Q: The target is the Pathogenicity locus protein from Burkholderiales.

Target sequence: MPDLMSHASSTASPRFADAERRHLLKTPGLGPIVIERLEAAGISSMATLHRLGVETVVCALCTPGTNLAWRNRRNALQQALTSYLHRSGA

Starting nanobody, numbered sequentially like the target: QVQLVESGGGLVQAGGSLRLSCAASGSLGFIILMGWYRQAPGKQRELVAAINQDGAIAYADSVKGRFTISRDNAKNTVYLQMNSLKPGDTAVYYCNLLQKARGSLSLYWGQGTQVTVSS

Modelled complex:
Amino acid sequence: MPDLMSHASSTASPRFADAERRHLLKTPGLGPIVIERLEAAGISSMATLHRLGVETVVCALCTPGTNLAWRNRRNALQQALTSYLHRSGA
Amino acid sequence: QVQLVESGGGLVQAGGSLRLSCAASGSLGFIILMGWYRQAPGKQRELVAAINQDGAIAYADSVKGRFTISRDNAKNTVYLQMNSLKPGDTAVYYCNLLQKARGSLSLYWGQGTQVTVSS
């Protein structure tokens, strides 16, 4: 069977490295859907999350009518970023 | 290269109003978010309001009901209408812009505009 379907596929957006993905998933309040939304927006590393800032990222991902959830997600992402930086010796 | 120019700051008495504007120009790509932050002396910069490409809006609790963010997409400009101003609103107000261009995310900041609310 030729690989025509794989050749027609566009390159997927970059994804978090496995170690970073596992770190995010360990954080209460973060699940696969949040990670997928980050990746779809072009945020696929903890370094990028740190550079942009958690509040900017959360606001960028907000959907109309869901503003009430942004604080919980902001807190979860900030907790994940803070613990990641401690693990890396930052 | 993207430039952000804030305007509309100034001195106003408590209870008064100001309208800030932030115009983006230069090599604009797909604008994901524009927002307003503020920084008072000795404090960390904090979110005031932001609006994203889907029209979702976030406000800091301290400004809800008093401030309104809006945008004019044709002019690549975001506005902050500030009503019922209090001395605690005194700060330098910064605009920011997050865009995606050529697969890259870039975050830009303006130079800031001073807002001073006298009692």
């Amino acid at each position: 069977m030729p690989d025509l379907m794989s050749h027609a596929s566009s390159t997927a957006s970059p994804r978090f490295a496995d170690a970073e993905r596992r770190h995010l998933l360990k954080t209460p309040g973060l699940g696969p859907i949040v990670i997928e939304r980050l990746e779809a927006a072009g945020i696929s590393s903890m370094a990028t999350l740190h550079r942009l800032g958690v509040e900017t990222v959360v606001c960028a991902l907000c959907t109309p009518g869901t503003n009430l959830a942004w604080r919980n997600r902001r807190n979860a992402l900030q907790q994940a970023l803070t613990s990641y930086l401690h693990r890396s010796g930052a | 290269q993207v430039q952000l120019v804030e305007s509309g700051g100034g001195l106003v008495q408590a209870g008064g109003s100001l309208r800030l504007s932030c115009a983006a120009s230069g090599s604009l790509g797909f604008i994901i978010l524009m927002g307003w932050y503020r920084q008072a002396p000795g404090k960390q910069r904090e979110l005031v309001a932001a609006i994203n490409q889907d029209g979702a809006i976030a406000y800091a609790d301290s400004v809800k009901g008093r401030f309104t963010i809006s945008r004019d997409n044709a002019k690549n400009t975001v506005y902050l209408q500030m009503n019922s101003l209090k001395p605690g609103d005194t700060a330098v107000y910064y605009c920011n812009l997050l865009q995606k261009a050529r697969g890259s995310l870039s975050l830009y900041w303006g130079q800031g505009t001073q807002v001073t609310v006298s009692s």

A: All structures and mutation effects here are computed predictions, not measurements.

Q: Binder Asp54 grazes target Cys62 and Pro64, and binder Leu107 rests on target Leu52. Is there any binding benefit from D54G with L107F?

A: None. The pair is a large predicted liability, so the starting design remains the incumbent. No reliable pose emerges to show which mutation is responsible.

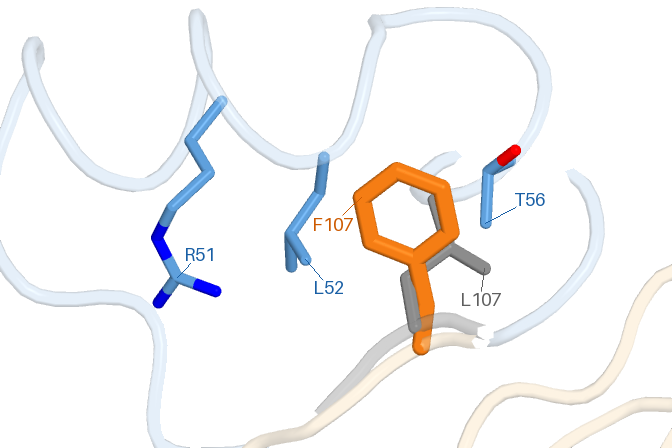
L107F is overlaid on the earlier pose near target Arg51, Leu52 and Thr56, with the old side chain gray, the new one orange and the target blue. These views use one predicted model apiece and draw its polar contacts as dashes; the text counts only contacts that most of the models share.

Q: Binder Asn52 hydrogen-bonds to the target backbone at Cys59, Ala60 and Cys62. Binder Leu98 touches target Leu52 and Thr56, and binder Leu105 meets target Gly42, Ile43, Arg51 and Leu52. Will the N52G, L98V, L105I variant bind worse?

A: Yes, far worse in the prediction, with no dependable pose. Glycine cannot make asparagine's side-chain bonds, which may contribute, but the leucine mutations could matter too.

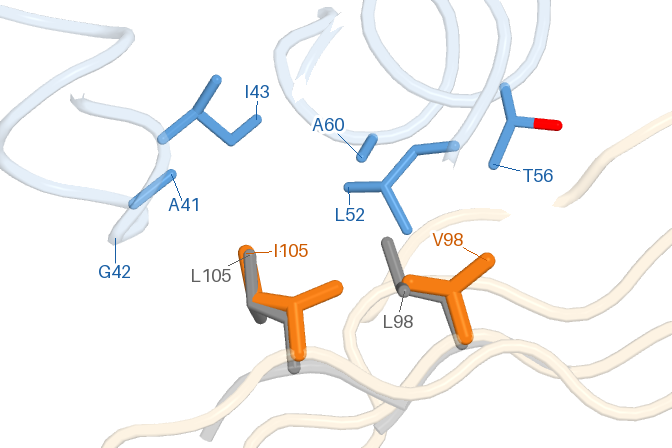
L105I and L98V are overlaid on the earlier pose near target Ile43, Leu52 and Thr56.

Q: At those same sites facing the target backbone and target Leu52, do N52L and L107F give better affinity than the incumbent has?

A: No, much poorer predicted affinity, and again no trustworthy pose. Leucine also lacks the amide that bonds to the target, although this trial cannot separate that loss from L107F.

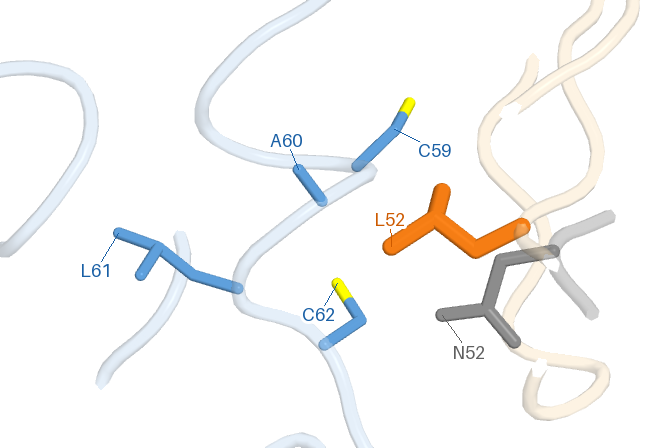
N52L is shown with target Cys59, Ala60 and Cys62.

Q: Binder Ala56 sits against target Cys62, Thr63 and Pro64, and the backbone of binder Ile57 bonds to target Asn67. Are A56L and I57Q a help, a hindrance, or neither?

A: A predicted hindrance. Binder Leu56 loses target Cys62, and binder Gln57 lacks the backbone bond. Leucine may be too bulky for this close fit.

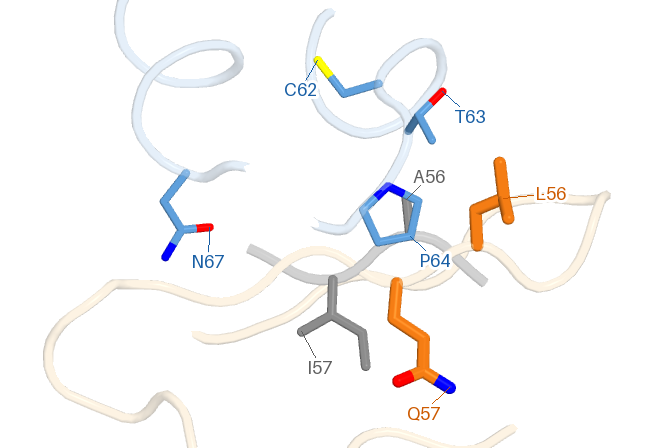
A56L and I57Q appear beside target Cys62, Thr63, Pro64 and Asn67.

Q: Binder Ile57 has that bond to target Asn67, and binder Leu105 covers target Gly42, Ile43 and Leu52. Any benefit from I57A with L105A?

A: None, they are a modelled liability. Binder Ala105 forms a backbone bond with target Gly42, but the pose shifts, binder Ala57 disengages, and binder Asp61 loses its salt bridge to target Arg71. The isoleucine may help brace CDR2.

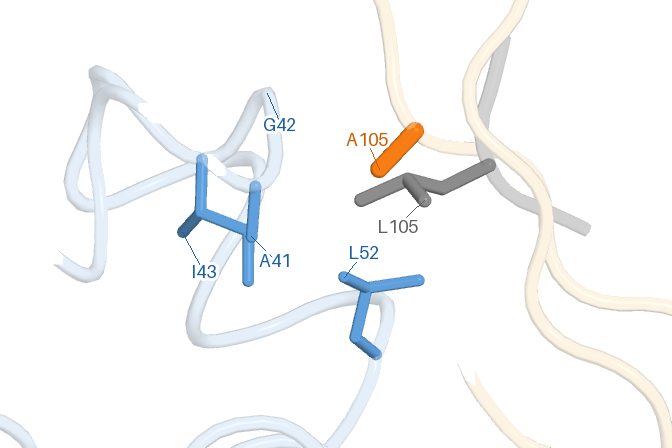
L105A is shown near target Gly42, Ile43 and Leu52.

Q: Binder Ser104 has no stable contact. Is S104E, with the same L105A beside target Gly42, going to bind worse?

A: No, it is predicted to bind better, and both mutations enter the incumbent. Binder Ala105 again bonds to target Gly42, which binder Glu104 only brushes. Binder Lys100 gains a bond to the backbone of target Ala40, and binder Ile32 reaches target Ala41. CDR3 may settle more snugly here, but L105A has now accompanied both a loss and a gain, so its partner matters.

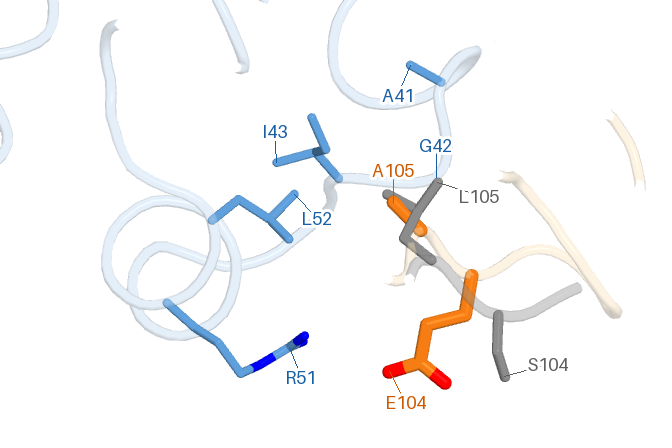
L105A and S104E appear near target Ala41, Gly42 and Ile43.

Q: Binder Gly55 skims target Pro64, binder Gly103 skims target Pro14 and Gly42, and binder Glu104 also borders that glycine. Do G55M, G103P and E104S improve affinity?

A: No, predicted affinity is poorer. The binder docks differently, with its Pro103 and Ser104 bonding to target Thr63 and its Met55 idle. Replacing flexible glycines may disfavor the earlier loop shapes.

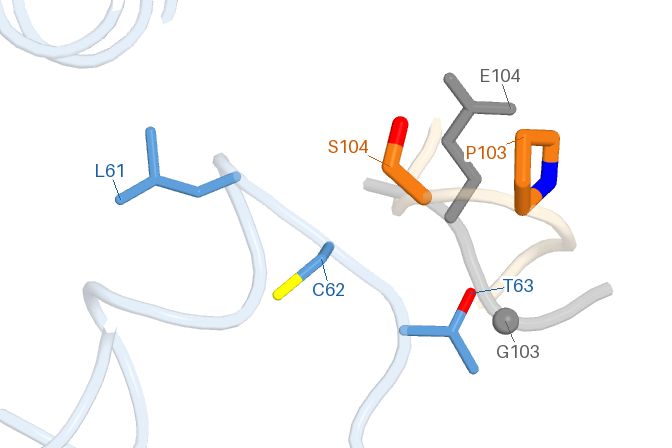
E104S and G103P appear by target Cys62 and Thr63, with the old binder overlaid on the new pose.

Q: Binder Ile32 touches target Ala41 and Ala60, binder Leu98 touches target Leu52, and binder Gly103 has those light contacts. What is your verdict on I32F, L98G and G103A?

A: A large predicted hindrance. In a shifted pose, binder Phe32 lies on target Cys59 and Ala60, while the other two have no lasting contact. Losing leucine's hydrophobic surface is one plausible cause.

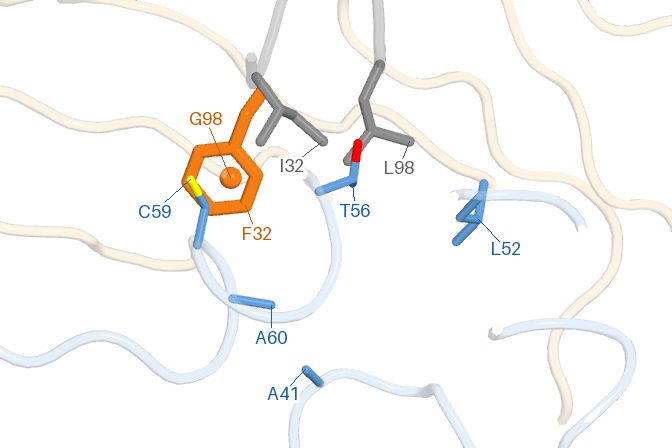
I32F and L98G are shown with target Ala41, Leu52, Cys59 and Ala60.

Q: Binder Gly55, Leu98 and Gly103 still lie by target Pro64, Leu52 and Gly42, respectively. Any benefit from G55R, L98T and G103H?

A: None, they are a severe computed liability. The pose moves, binder Arg55 finds no steady partner, and binder Thr98 and His103 merely graze target Ala60 and Thr63. Every replacement of binder Leu98 so far is smaller, suggesting its reach matters, though none comes alone.

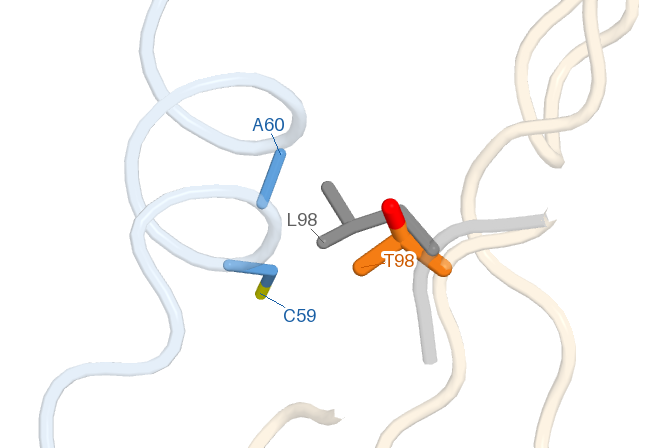
L98T appears by target Cys59 and Ala60, with the old binder overlaid on the new pose.

Q: Binder Ile32 spans target Ala41 and Ala60, and binder Leu107 meets target Leu52. Will I32L with L107Q bind worse?

A: Yes, far worse, as modelled. The binder adopts another pose, with its Leu32 on target Cys59 and its Gln107 barely reaching target Ala60. Altering two hydrophobic contacts together may unsettle the original arrangement.

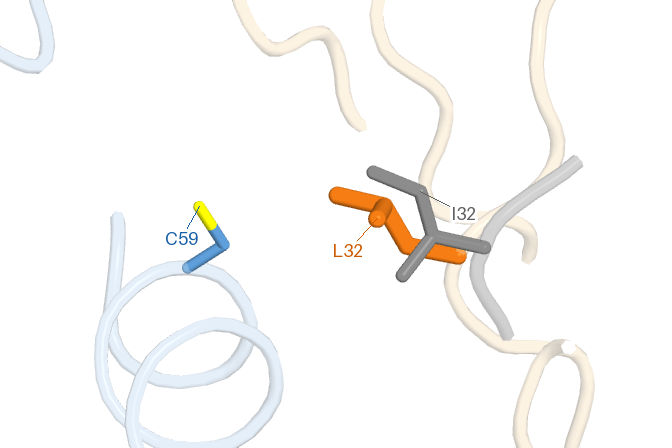
I32L appears by target Cys59, with the old binder overlaid on the new pose.

Q: Binder Leu33 lies against target Thr56 and Cys59, and binder Asp54 against target Pro64. Do L33V and D54M give better affinity?

A: Yes, better predicted affinity, and both join the incumbent. Binder Val33 contacts target Cys59 and Ala60, and binder Met54 contacts target Thr63. Binder Leu47 and Ala58 now reach target Trp70, while binder Asn96 bonds to target Thr56. The shorter valine may let the surfaces close up, and methionine may suit this uncharged loop better than aspartate.

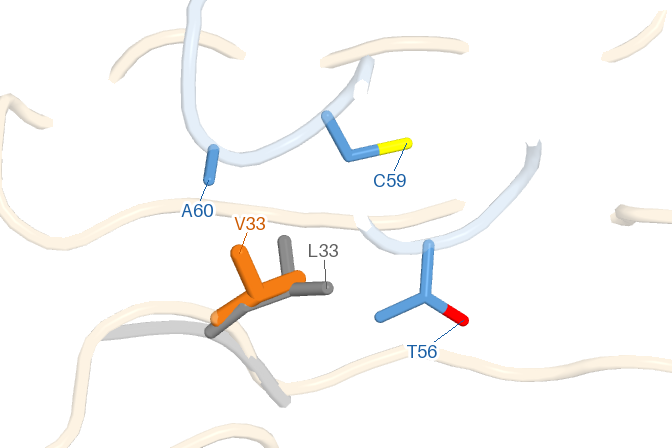
L33V is shown with target Thr56, Cys59 and Ala60.

Q: Binder Ile32 still touches target Ala41 and Ala60. Binder Ala58 rests on target Trp70, which binder Tyr59 brushes. Do I32L, A58V and Y59F help, hinder, or neither?

A: They help in the prediction, and all are carried forward. Binder Val58 meets target Cys59, Asn67 and Trp70, plausibly filling space that alanine leaves open, though its effect is not isolated. Binder Leu32 keeps only target Ala41, binder Phe59 stays peripheral, and binder Ala105 gains target Ile43. I32L is evidently acceptable in this setting.

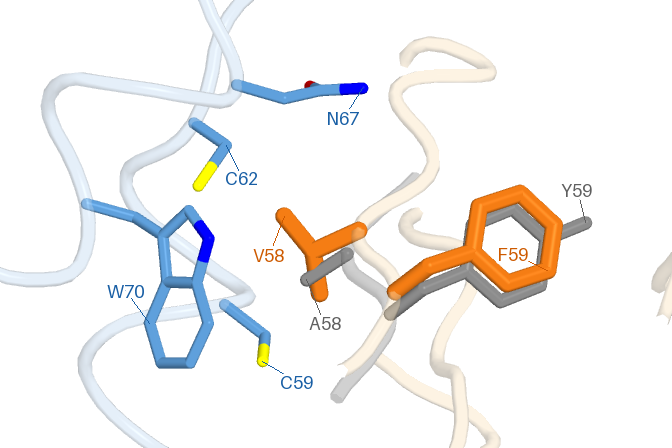
A58V and Y59F appear near target Cys59, Asn67 and Trp70.

Q: Binder Ile57 bonds to target Asn67, and binder Leu107 now covers target Leu52 and Thr56. Any benefit from I57L with L107Q?

A: No predicted benefit and no harm, so the incumbent stays. Binder Leu57 loses the bond, while binder Gln107 hydrogen-bonds to target Thr56 and the backbone of target Leu52. The gains and losses may cancel.

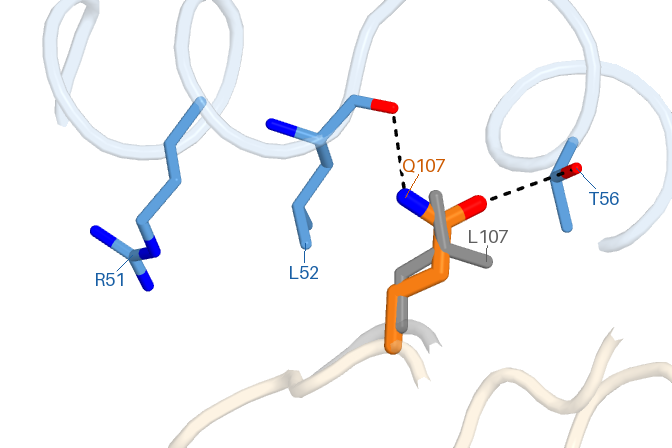
L107Q is shown with target Arg51, Leu52 and Thr56.

Q: Binder Leu32 sits on target Ala41, and binder Phe59 skims target Trp70 and Arg71. Is the L32K, F59L variant going to bind worse?

A: Yes, it is expected to. Binder Leu59 keeps the same faint contacts, but binder Lys32 only grazes target Ala40, Ala41 and Ala60, and packing on target Thr56 and Ile43 thins. A charge probably suits this alanine patch poorly.

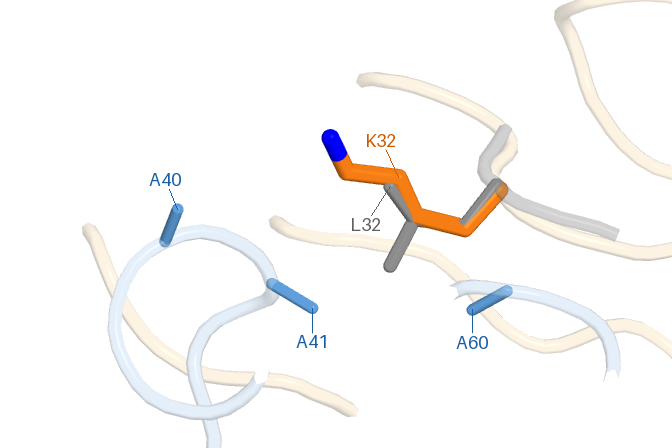
L32K appears among target Ala40, Ala41 and Ala60.

Q: Binder Val58 nestles among target Cys59, Asn67 and Trp70, and binder Gly103 borders target Pro14 and Gly42. Do V58L and G103P beat the incumbent's affinity?

A: No, computed affinity is poorer. Binder Leu58 trades target Asn67 for Cys62, binder Pro103 hardly engages, and binder Tyr37 loses its bond to the backbone of target Thr56. Leucine may overfill the site, or proline may strain CDR3.

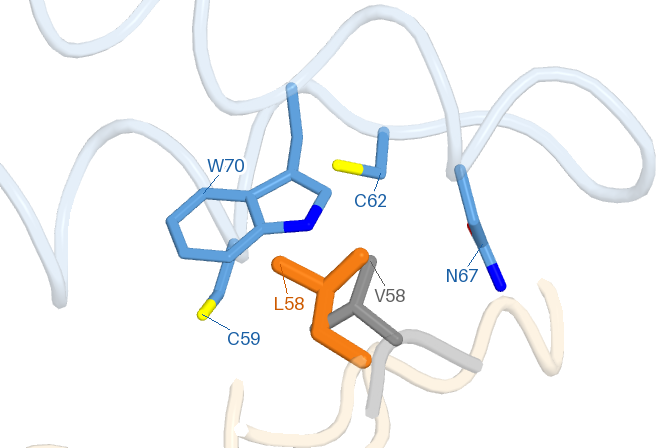
V58L is shown with target Cys59, Cys62, Asn67 and Trp70.

Q: With binder Leu32 on target Ala41 and binder Gly103 by target Pro14 and Gly42, what is your verdict on L32D and G103R?

A: A major predicted hindrance. In a different pose, binder Asp32 lies near the likewise negative target Glu55, and binder Arg103 has no steady partner. As with lysine, a charge may be unwelcome at the original nonpolar site.

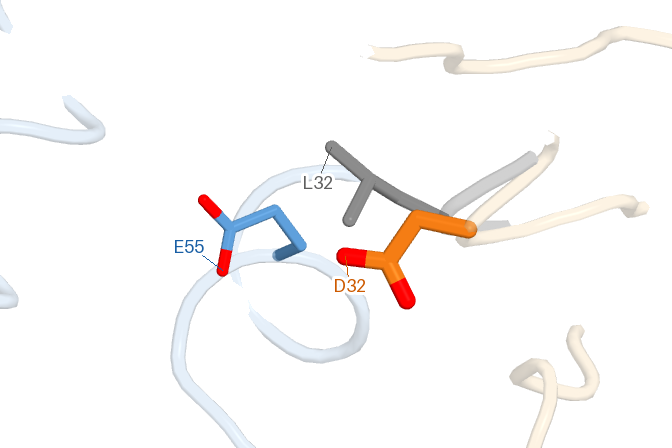
L32D appears by target Glu55, with the old binder overlaid on the new pose.

Q: Binder Asn96 bonds to target Thr56, and binder Ser106 brushes target Leu52. Any benefit from N96Y with S106P?

A: None, they are a large predicted liability. Binder Tyr96 keeps the bond, but binder Pro106 makes no stable contact, binder Val33 and Tyr37 lose interactions with target Thr56, and binder Leu47 leaves target Trp70. The ring may crowd its neighbors, or proline may distort the loop.

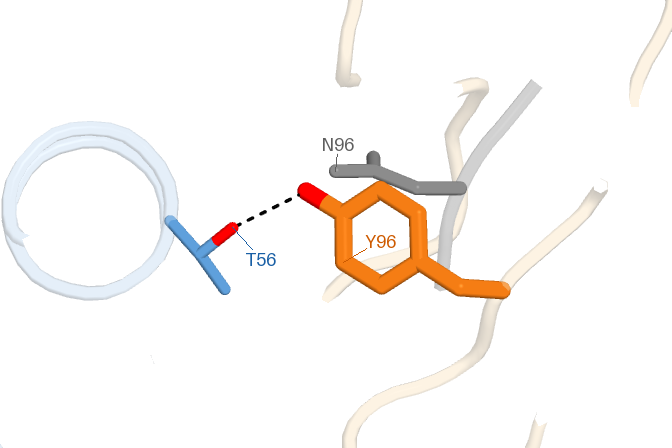
N96Y is shown beside target Thr56.

Q: Which design comes out best overall?

A: The one carrying I32L, L33V, D54M, A58V, Y59F, S104E and L105A. It has a confidently modelled interface and is predicted to bind far better than the start.

Its sequence: QVQLVESGGGLVQAGGSLRLSCAASGSLGFILVMGWYRQAPGKQRELVAAINQMGAIVFADSVKGRFTISRDNAKNTVYLQMNSLKPGDTAVYYCNLLQKARGEASLYWGQGTQVTVSS

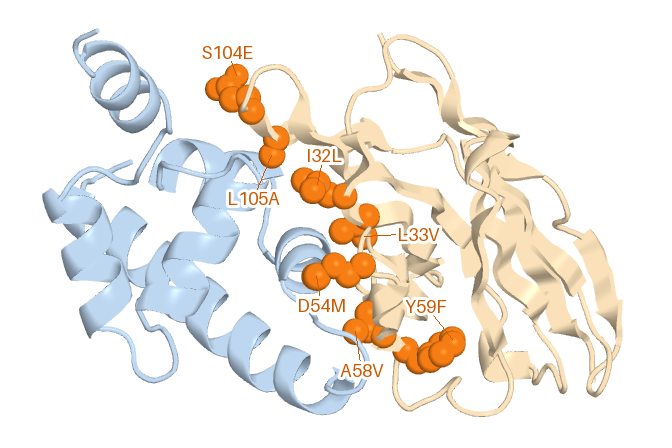
The whole complex shows the target in pale blue, the binder in pale orange and the mutated side chains as orange spheres.

Q: What does this target want from a binder?

A: The predictions favor moderately sized nonpolar side chains: binder Leu32 on target Ala41, binder Val33 and Val58 around target Cys59, binder Met54 and Ala56 on target Thr63 and Pro64, and binder Leu98 and Leu107 along the target helix bearing Leu52 and Thr56. Glutamine can be tolerated at binder position 107, depending on context.

They also favor keeping the polar anchors: binder Asn52 and Lys100 to the target backbone, binder Tyr37 and Asn96 to target Thr56, binder Asp61 to target Arg71, and the backbones of binder Ile57 and Ala105 to target Asn67 and Gly42.

On the binder, they disfavor charge at 32, extra bulk at 56 or 96, leucine at 58, shorter side chains at 98, and replacing Gly55 or Gly103. Because the mutations come in groups, each of these preferences remains an inference.